The target is a probable nicotinate-nucleotide adenylyltransferase from Pseudomonadota.

Target sequence: MTFLRPPGPIAKGLRIGLLGGSFNPAHAGHRYVAETAIKRMKLDYVWFLVSPQNPLKPTKGMAPLQARLASARAIAKGDRRLIISDLEQTIESRYTNDTVRVLKSRFPDVDFFWLMGSDNLEQFHRWQHWQDILDHLPAIVVQRPGYVLAALKAKAIQAMGYRFTVLDGRRNELSATAIRARSSEAKAGVVD

Starting minibinder sequence: MKKIKVKKEEEGTYVVVEKEGDDIQVLGVFKTLKEIEKSETKPMKENRKEILKEARKAGVKYN

A model of the two together, with the target as the first chain:
């Protein structure tokens, strides 16, 4: 196994969400998904896994990896629980399931969760080796407000529903300030 | 309060969920009452009577 340096803290029993995607660019919705999952599922961290390549298709117009990493860092600014990573490039994984296998093998005492928003859920069954990801870790979906039951139509839930927890997103308008304020309040009640 | 719901989906499949407020935990996807009876996961076993009741109400057939 090639040397692996984790992008953030590792300790037995940590609960870490993995939010994979191209982040082209990252936006407030990504941060909202991460912060909601932290609050509702008592995660310690979320790692944003910025993909070298979009797992659904090769992309014209995809910004360079460094620009996409910078955009993710910008939306995560101010919350130490949101960790931005180019881990998939570092370990030279071609597909996300390979990254997940490496993480589970290297850090078997960490509780990893595959994290998705509603748009990701609708397309997840089209990712290469998507079922292998869920064979290794459970999934958390943060759904658009009021659309939790509509998530049940997704092909991934129809095939592997027992792996999924679906959270109702808030209908409130999202902004960087509102997301930050909610994150700070959630920290006060989460750990103990 | 936690509530069991069974939702009919396409092609004769039924999704069993445990709902708490607006959030859900998917407990399984089934086509028949027989499959529900055979599920051995802890949440399915703990809630089997309520799940079968809701599944029959939703129209799930034994076979």
């Amino acid at each position: 196994m090639t040397f692996l340096r984790p992008p953030g803290p590792i300790a037995k029993g940590l609960r870490i969400g993995l939010l994979g995607g191209s982040f082209n660019p990252a936006h407030a919705g990504h941060r909202y998904v991460a912060e909601t999952a932290i609050k509702r599922m008592k995660l310690d961290y979320v790692w944003f896994l910025v993909s070298p390549q979009n797992p659904l298709k090769p992309t014209k117009g995809m910004a360079p990896l460094q620009a996409r990493l910078a955009s993710a860092r910008a939306i995560a600014k101010g919350d130490r629980r949101l960790i931005i990573s180019d881990l998939e490039q570092t370990i030279e994984s071609r597909y996300t399931n390979d990254t997940v296998r490496v993480l589970k093998s290297r850090f078997p005492d960490v509780d990893f969760f595959w994290l998705m928003g509603s748009d990701n859920l609708e397309q997840f069954h089209r990712w290469q080796h998507w079922q292998d990801i869920l064979d290794h870790l459970p999934a958390i979906v943060v759904q658009r407000p009021g659309y939790v039951l509509a998530a049940l139509k997704a092909k991934a839930i129809q095939a592997m529903g027992y792996r999924f927890t679906v959270l109702d997103g808030r209908r409130n308008e999202l902004s960087a300030t509102a997301i930050r304020a909610r994150s700070s309040e959630a920290k006060a009640g989460v750990v103990d | 309060m936690k509530k069991i719901k069974v939702k009919k989906e396409e092609e004769g499949t039924y999704v069993v969920v445990e709902k708490e407020g607006d959030d859900i935990q998917v407990l399984g996807v089934f086509k028949t009452l027989k499959e529900i009876e055979k599920s051995e996961t802890k949440p399915m076993k703990e809630n089997r009577k309520e799940i079968l009741k809701e599944a029959r109400k939703a129209g799930v057939k034994y076979n």

All structures and changes in binding described here come from computer prediction, not from laboratory measurement.

The first mutant carries K7E, and predicted binding is greatly improved over the starting design. Position 7 lies in the binder's first strand, where lysine and glutamate both rest against the target's Leu149 and Leu152, so the contacts alone do not explain the gain. The target's Lys153 is nearby, and removing a positive charge from its surroundings may relieve repulsion. This mutant becomes the incumbent, the best design so far and the one that new mutants are built on and compared with.

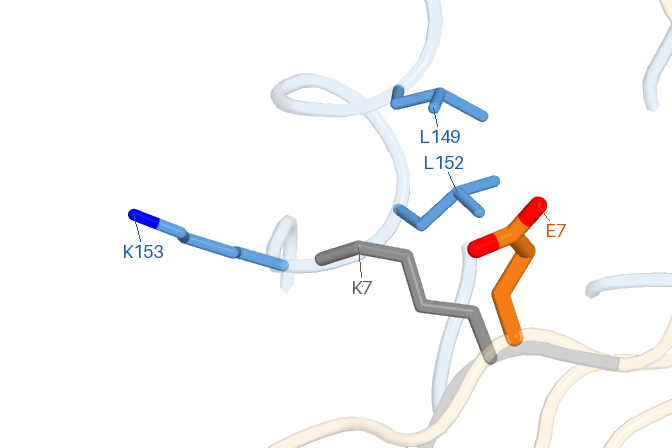
K7E beside the target's Leu149, Leu152 and Lys153, with the old side chain in gray, the new one in orange and target residues in blue. These views use one predicted model apiece and draw its polar contacts as dashes; the text counts only contacts that most of the models share.

Combining E7D with L27V, in the third strand, sends computed binding sharply down. In the incumbent, Glu7 lies against the target's Leu149 and Leu152, while Leu27 only grazes the target's Tyr162. The mutant cannot be placed reliably on the target, so there are no new contacts to inspect. Both side chains get shorter, and either change could be responsible. Neither is kept.

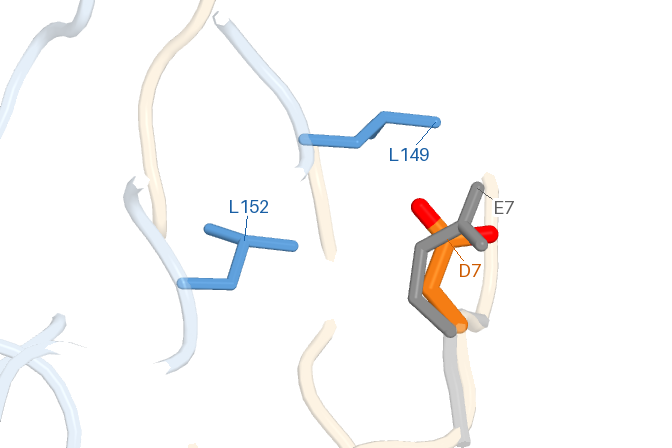
E7D near the target's Leu149 and Leu152, with the mutant superimposed on the incumbent's pose.

The mutant with E9V and D22N is a better predicted binder. In the first strand, Val9 touches the target's Leu152 as the glutamate did. In a binder loop, Asp22 had a salt bridge to the target's Arg170 but also sat close to the like charge of its Asp168. Neutral Asn22 gives up the salt bridge and hydrogen bonds to Asp168, while the binder's Thr13 loses a hydrogen bond to the target's Gln158. Replacing repulsion with a hydrogen bond plausibly helps, though the two mutations cannot be credited separately. Both pass into the new incumbent.

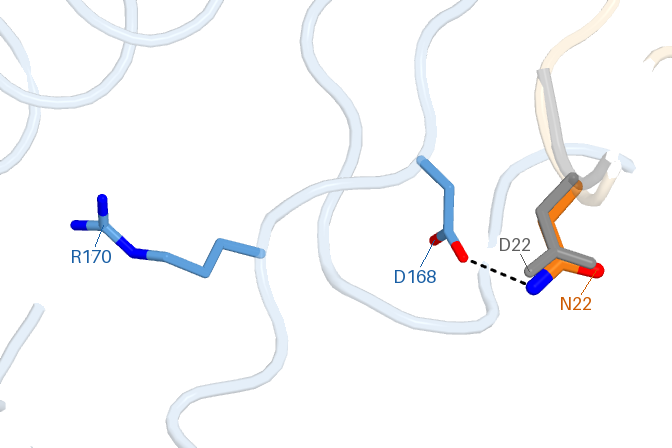
D22N with the target's Asp168 and Arg170.

Together, D23Y and V26T are predicted to impair binding severely. Both sit in the third strand, which pairs with a target strand. The binder's Asp23 forms a salt bridge with the target's Arg40 and a hydrogen bond to the backbone of its Asp168, while the binder's Val26 lies against the target's Gly161 and Phe164. No dependable model of the mutant complex emerges. Losing the charge, putting a hydroxyl into a nonpolar contact, or both could be the cause, and the incumbent stands.

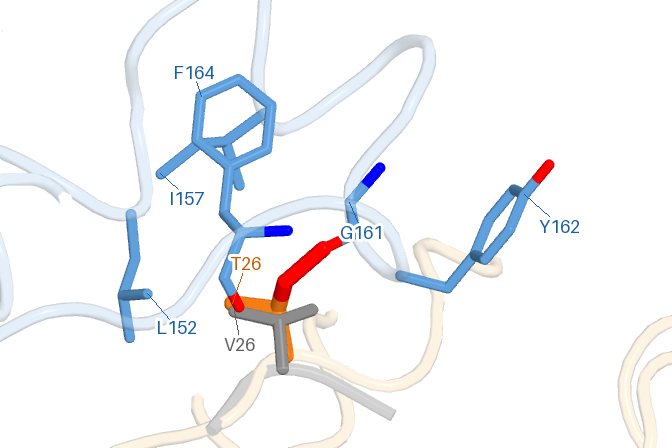
V26T among the target's Leu152, Ile157, Gly161, Tyr162 and Phe164.

With N22H, predicted binding is reduced. The histidine in the binder's loop still touches the target's Asp168 and also reaches its Arg171, but the asparagine's hydrogen bond to Asp168 is gone. That bond seems to be worth more than the added contacts, which include one between the binder's Val26 and the target's Ile157. Asn22 stays.

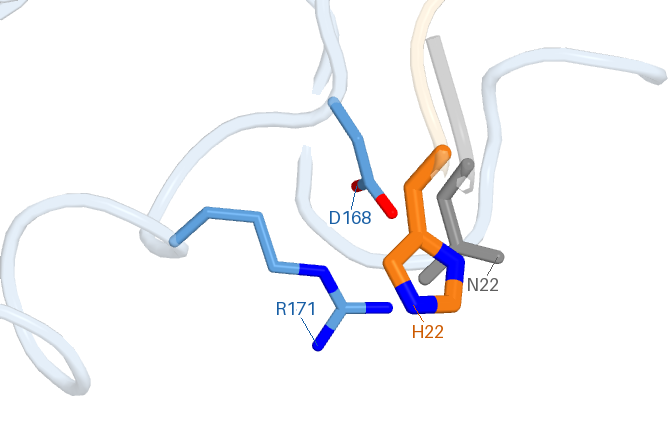
N22H beside the target's Asp168 and Arg171.

The pair V15A and Q25K is favored by the calculation. In the second strand, the smaller Ala15 still meets the target's Leu152, although the binder's Val17 draws away from it. In the third strand, Gln25 hydrogen bonded to the target's Thr165 and Phe164 backbone, whereas Lys25 bonds to the backbone of its Tyr162. The binder's Val9 and Val26 gain contacts with the target's Lys153 and Ile157, respectively. The sheet may be settling differently against the target's helices, through either mutation or both. This mutant is the new incumbent.

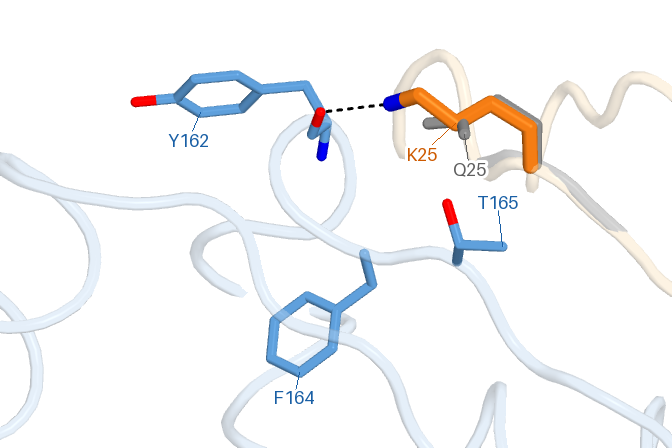
Q25K with the target's Tyr162, Phe164 and Thr165.

Computed binding falls steeply with E10H and D23K. Position 10, in the first strand, only brushes the target's Gln158 before and after. Lys23 lies against the target's Thr165 and Leu167, but lacks the aspartate's links to Arg40 and the Asp168 backbone. The binder's Asn22 shifts to backbone hydrogen bonds, and its Ile24 loses contact with the target's Leu152. A positive charge facing Arg40 is the likelier culprit, though this pair does not isolate it. Both mutations are dropped.

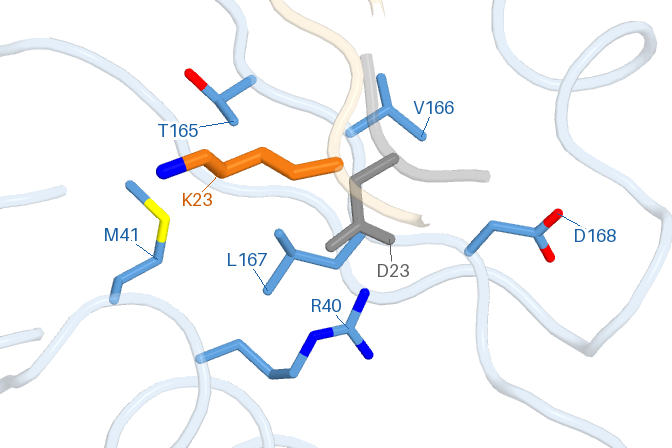
D23K among the target's Arg40, Met41, Thr165, Val166, Leu167 and Asp168.

E7Y leaves predicted binding essentially unchanged. Tyrosine sits against the target's Leu149 and Leu152, just as glutamate does. Since an uncharged residue serves equally well, the earlier gain from K7E probably owes more to removing lysine than to adding a negative charge. The incumbent keeps Glu7.

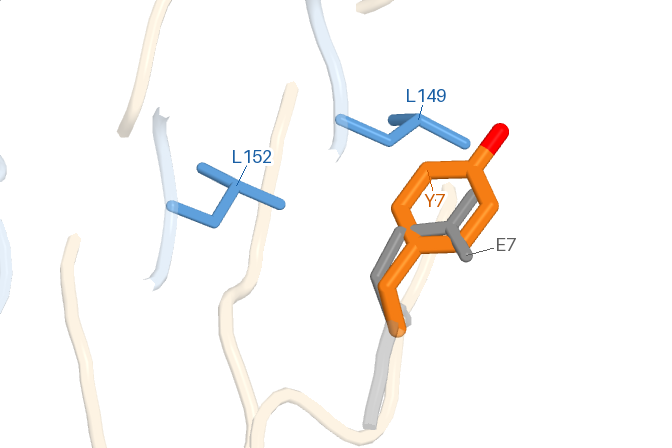
E7Y against the target's Leu149 and Leu152.

The D23F mutant is a far poorer predicted binder. The ring touches the target's Arg40, Met41 and Leu167, but can make neither the salt bridge to Arg40 nor the hydrogen bond to the Asp168 backbone. The binder's Ile24 again parts from the target's Leu152. Nonpolar contact apparently cannot replace the aspartate's polar interactions, and Asp23 is retained.

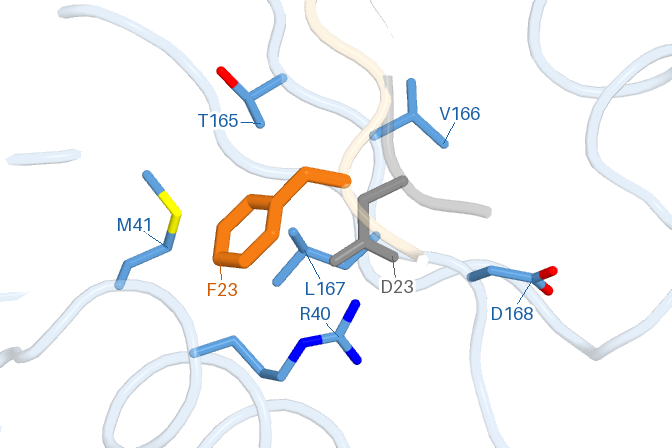
D23F with the target's Arg40, Met41, Thr165, Val166, Leu167 and Asp168.

Computed binding holds about level with E10K. Either side chain makes only marginal contact with the target's Gln158, which may be why reversing the charge matters so little. The binder's Val26 loses its contact with the target's Ile157 at no evident cost. The mutation is not adopted.

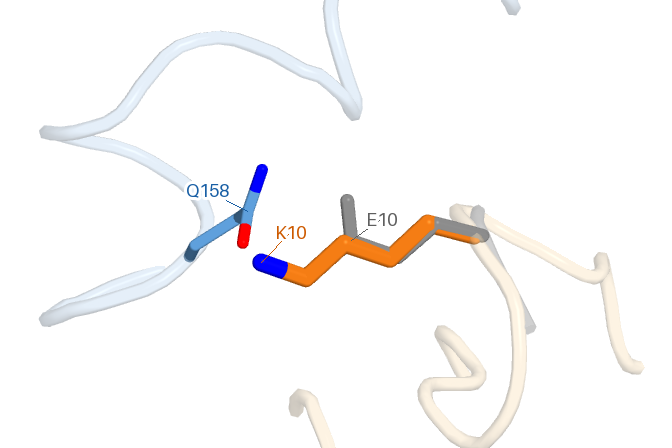
E10K near the target's Gln158.

D23S is disfavored by the calculation. Serine preserves the contact with the target's Leu167 and the hydrogen bond to its Asp168 backbone, but offers Arg40 a hydrogen bond in place of a salt bridge. The loss is smaller than with phenylalanine, suggesting that hydrogen bonding does part of the aspartate's job and that its charge adds more. The incumbent remains.

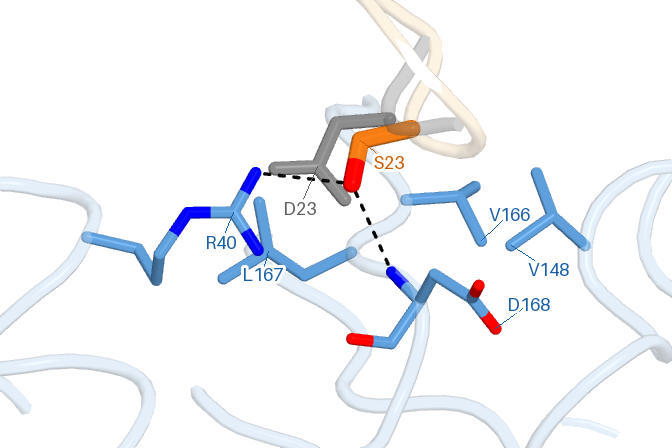
D23S among the target's Arg40, Val148, Val166, Leu167 and Asp168.

A mutant bearing E7I and K25R shows no appreciable change in predicted binding. Ile7 touches the target's Leu152 but no longer its Leu149. Arg25 gives up the lysine's hydrogen bond to the target's Tyr162 backbone and merely skims Phe164 and Thr165. Unless the two mutations offset each other, neither lost contact seems essential. Neither mutation is carried forward.

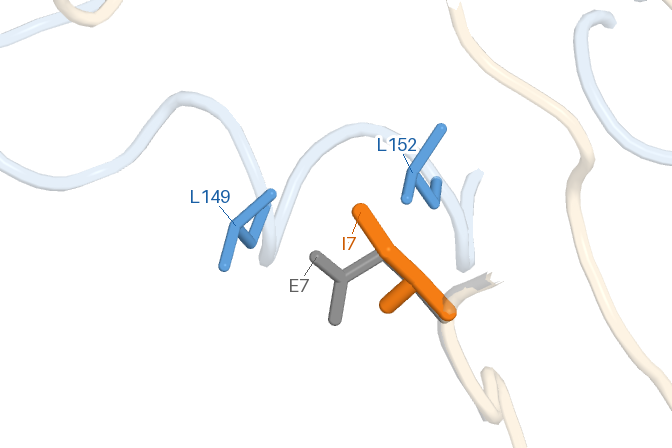
E7I beside the target's Leu149 and Leu152.

V26L is predicted to impair binding greatly. Leucine keeps the valine's contacts with the target's Ile157 and Gly161 and the backbone hydrogen bond with Phe164, and even adds a contact with Leu152, so the contacts do not account for the loss. One possibility is that the longer side chain fits the space poorly; another is that β-branched valine supports the strand better. Val26 stays.

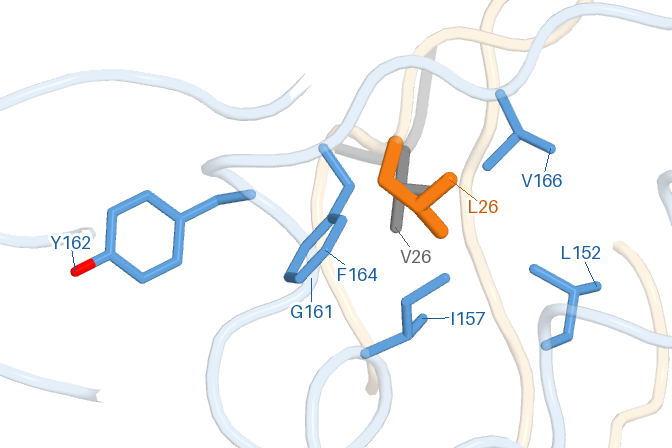
V26L surrounded by the target's Leu152, Ile157, Gly161, Tyr162, Phe164 and Val166.

With D23Y alone, predicted binding is strongly reduced. Tyrosine keeps only the contact with the target's Leu167, forfeiting the links to Arg40 and the Asp168 backbone. Its binder neighbors suffer too: Asn22 lets go of the target's Asp168, and Ile24 of its Leu152. This mutation could therefore explain the earlier result for D23Y with V26T, leaving the effect of the threonine unknown. The incumbent is kept.

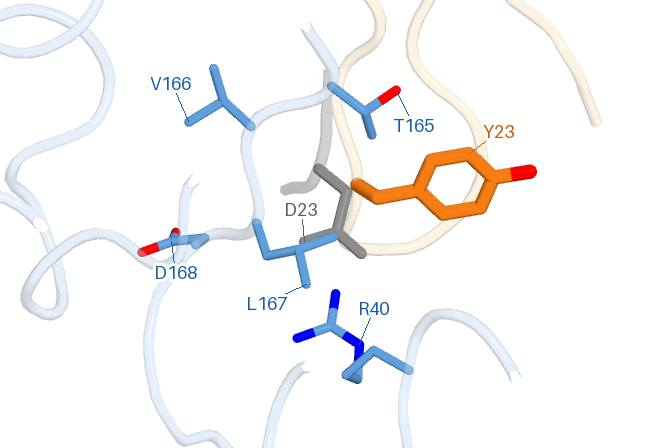
D23Y with the target's Arg40, Thr165, Val166, Leu167 and Asp168.

The calculation heavily disfavors V9G combined with I24R. In the incumbent, Val9 touches the target's Leu152 and Lys153. The third strand's Ile24 nestles among the target's Val148, Leu152 and Val166, and pairs with Val166 backbone to backbone. The mutant has no trustworthy predicted placement. Arginine would bring a charge into a hydrophobic patch, while glycine removes a contact and tends to weaken strands, so either could do the damage. Both are discarded.

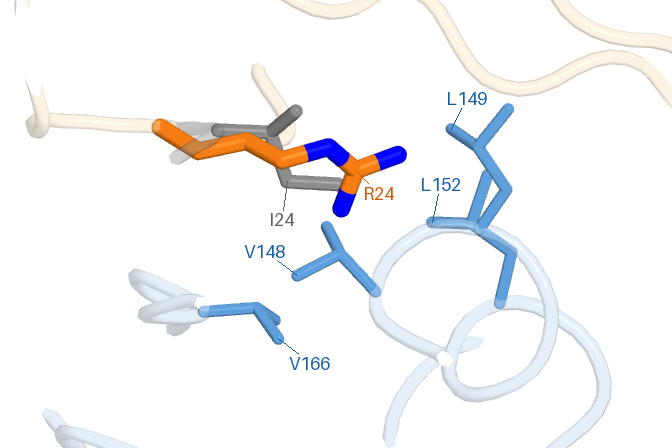
I24R near the target's Val148, Leu149, Leu152 and Val166, with the mutant overlaid on the incumbent's pose.

E10L with A15F gives about the same computed binding as the incumbent. Leu10 lies against the target's Lys153 and Gln158, where glutamate hardly made contact, and Phe15 meets the target's Leu152 as alanine did. The binder's Val9 gains the target's Leu149, but its Val26 and Val29 lose the target's Ile157 and Gln158, respectively. These gains and losses may cancel, and the incumbent holds.

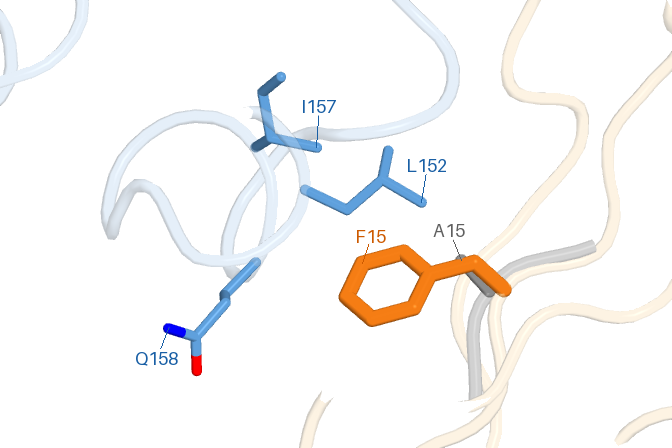
A15F beside the target's Leu152, Ile157 and Gln158.

Introducing E10R and V17L yields a poorer predicted binder. Both positions had only glancing contacts; now Arg10 hydrogen bonds to the target's Gln158, and Leu17, in the second strand, presses on the target's Leu152. Meanwhile the binder's Glu7 loses its own contact with Leu152. The larger leucine may crowd that spot, but its effect cannot be separated from the arginine's. Neither is kept.

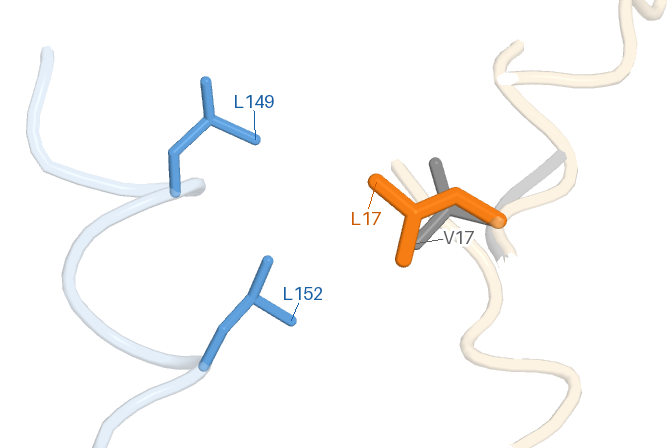
V17L with the target's Leu149 and Leu152.

The best design overall carries K7E, E9V, V15A, D22N and Q25K. It is a far better predicted binder than the starting design, and its interface is modelled with confidence.

Final sequence: MKKIKVEKVEEGTYAVVEKEGNDIKVLGVFKTLKEIEKSETKPMKENRKEILKEARKAGVKYN

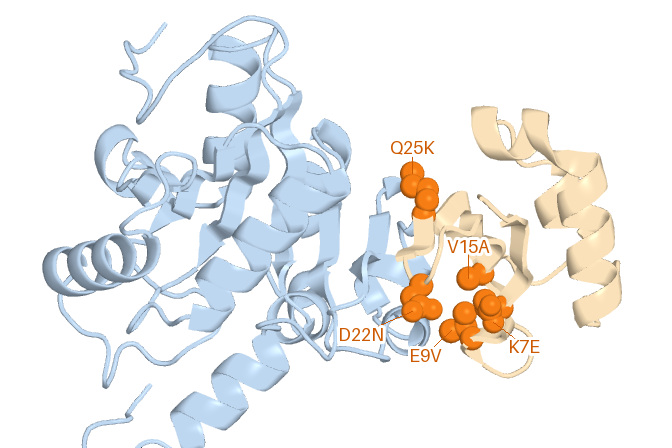
The final complex, with the target in pale blue, the binder in pale orange and the side chains that differ from the start as orange spheres.

Against this target, the predictions favor a binder strand that pairs with the target's backbone at Phe164 and Val166, with binder positions 23, 24 and 26 carrying the interface. Position 23 does best as aspartate, which engages the target's Arg40 and Asp168 backbone; serine falls short, and aromatic rings fall far short. Position 26 prefers valine, with even leucine strongly disfavored. Isoleucine at 24 suits the target's hydrophobic patch of Val148, Leu152 and Val166. Positive charges at 23 and 24 look best avoided, though each appears only alongside a second mutation. In the adjoining loop, the favored residue at 22 is asparagine, neutral and able to hydrogen bond to the target's Asp168.

Binder positions 7, 9 and 15 cover the target helix around Leu152, and here the predictions allow more variety. Position 7 accepts glutamate, tyrosine and apparently isoleucine, but disfavors lysine. Valine serves at 9, position 15 appears to take small or large nonpolar side chains, and peripheral position 10 tolerates either charge. Bulk added merely to make more contacts brings no predicted benefit: the calculations favor side chains whose size and polarity match the part of the target they face.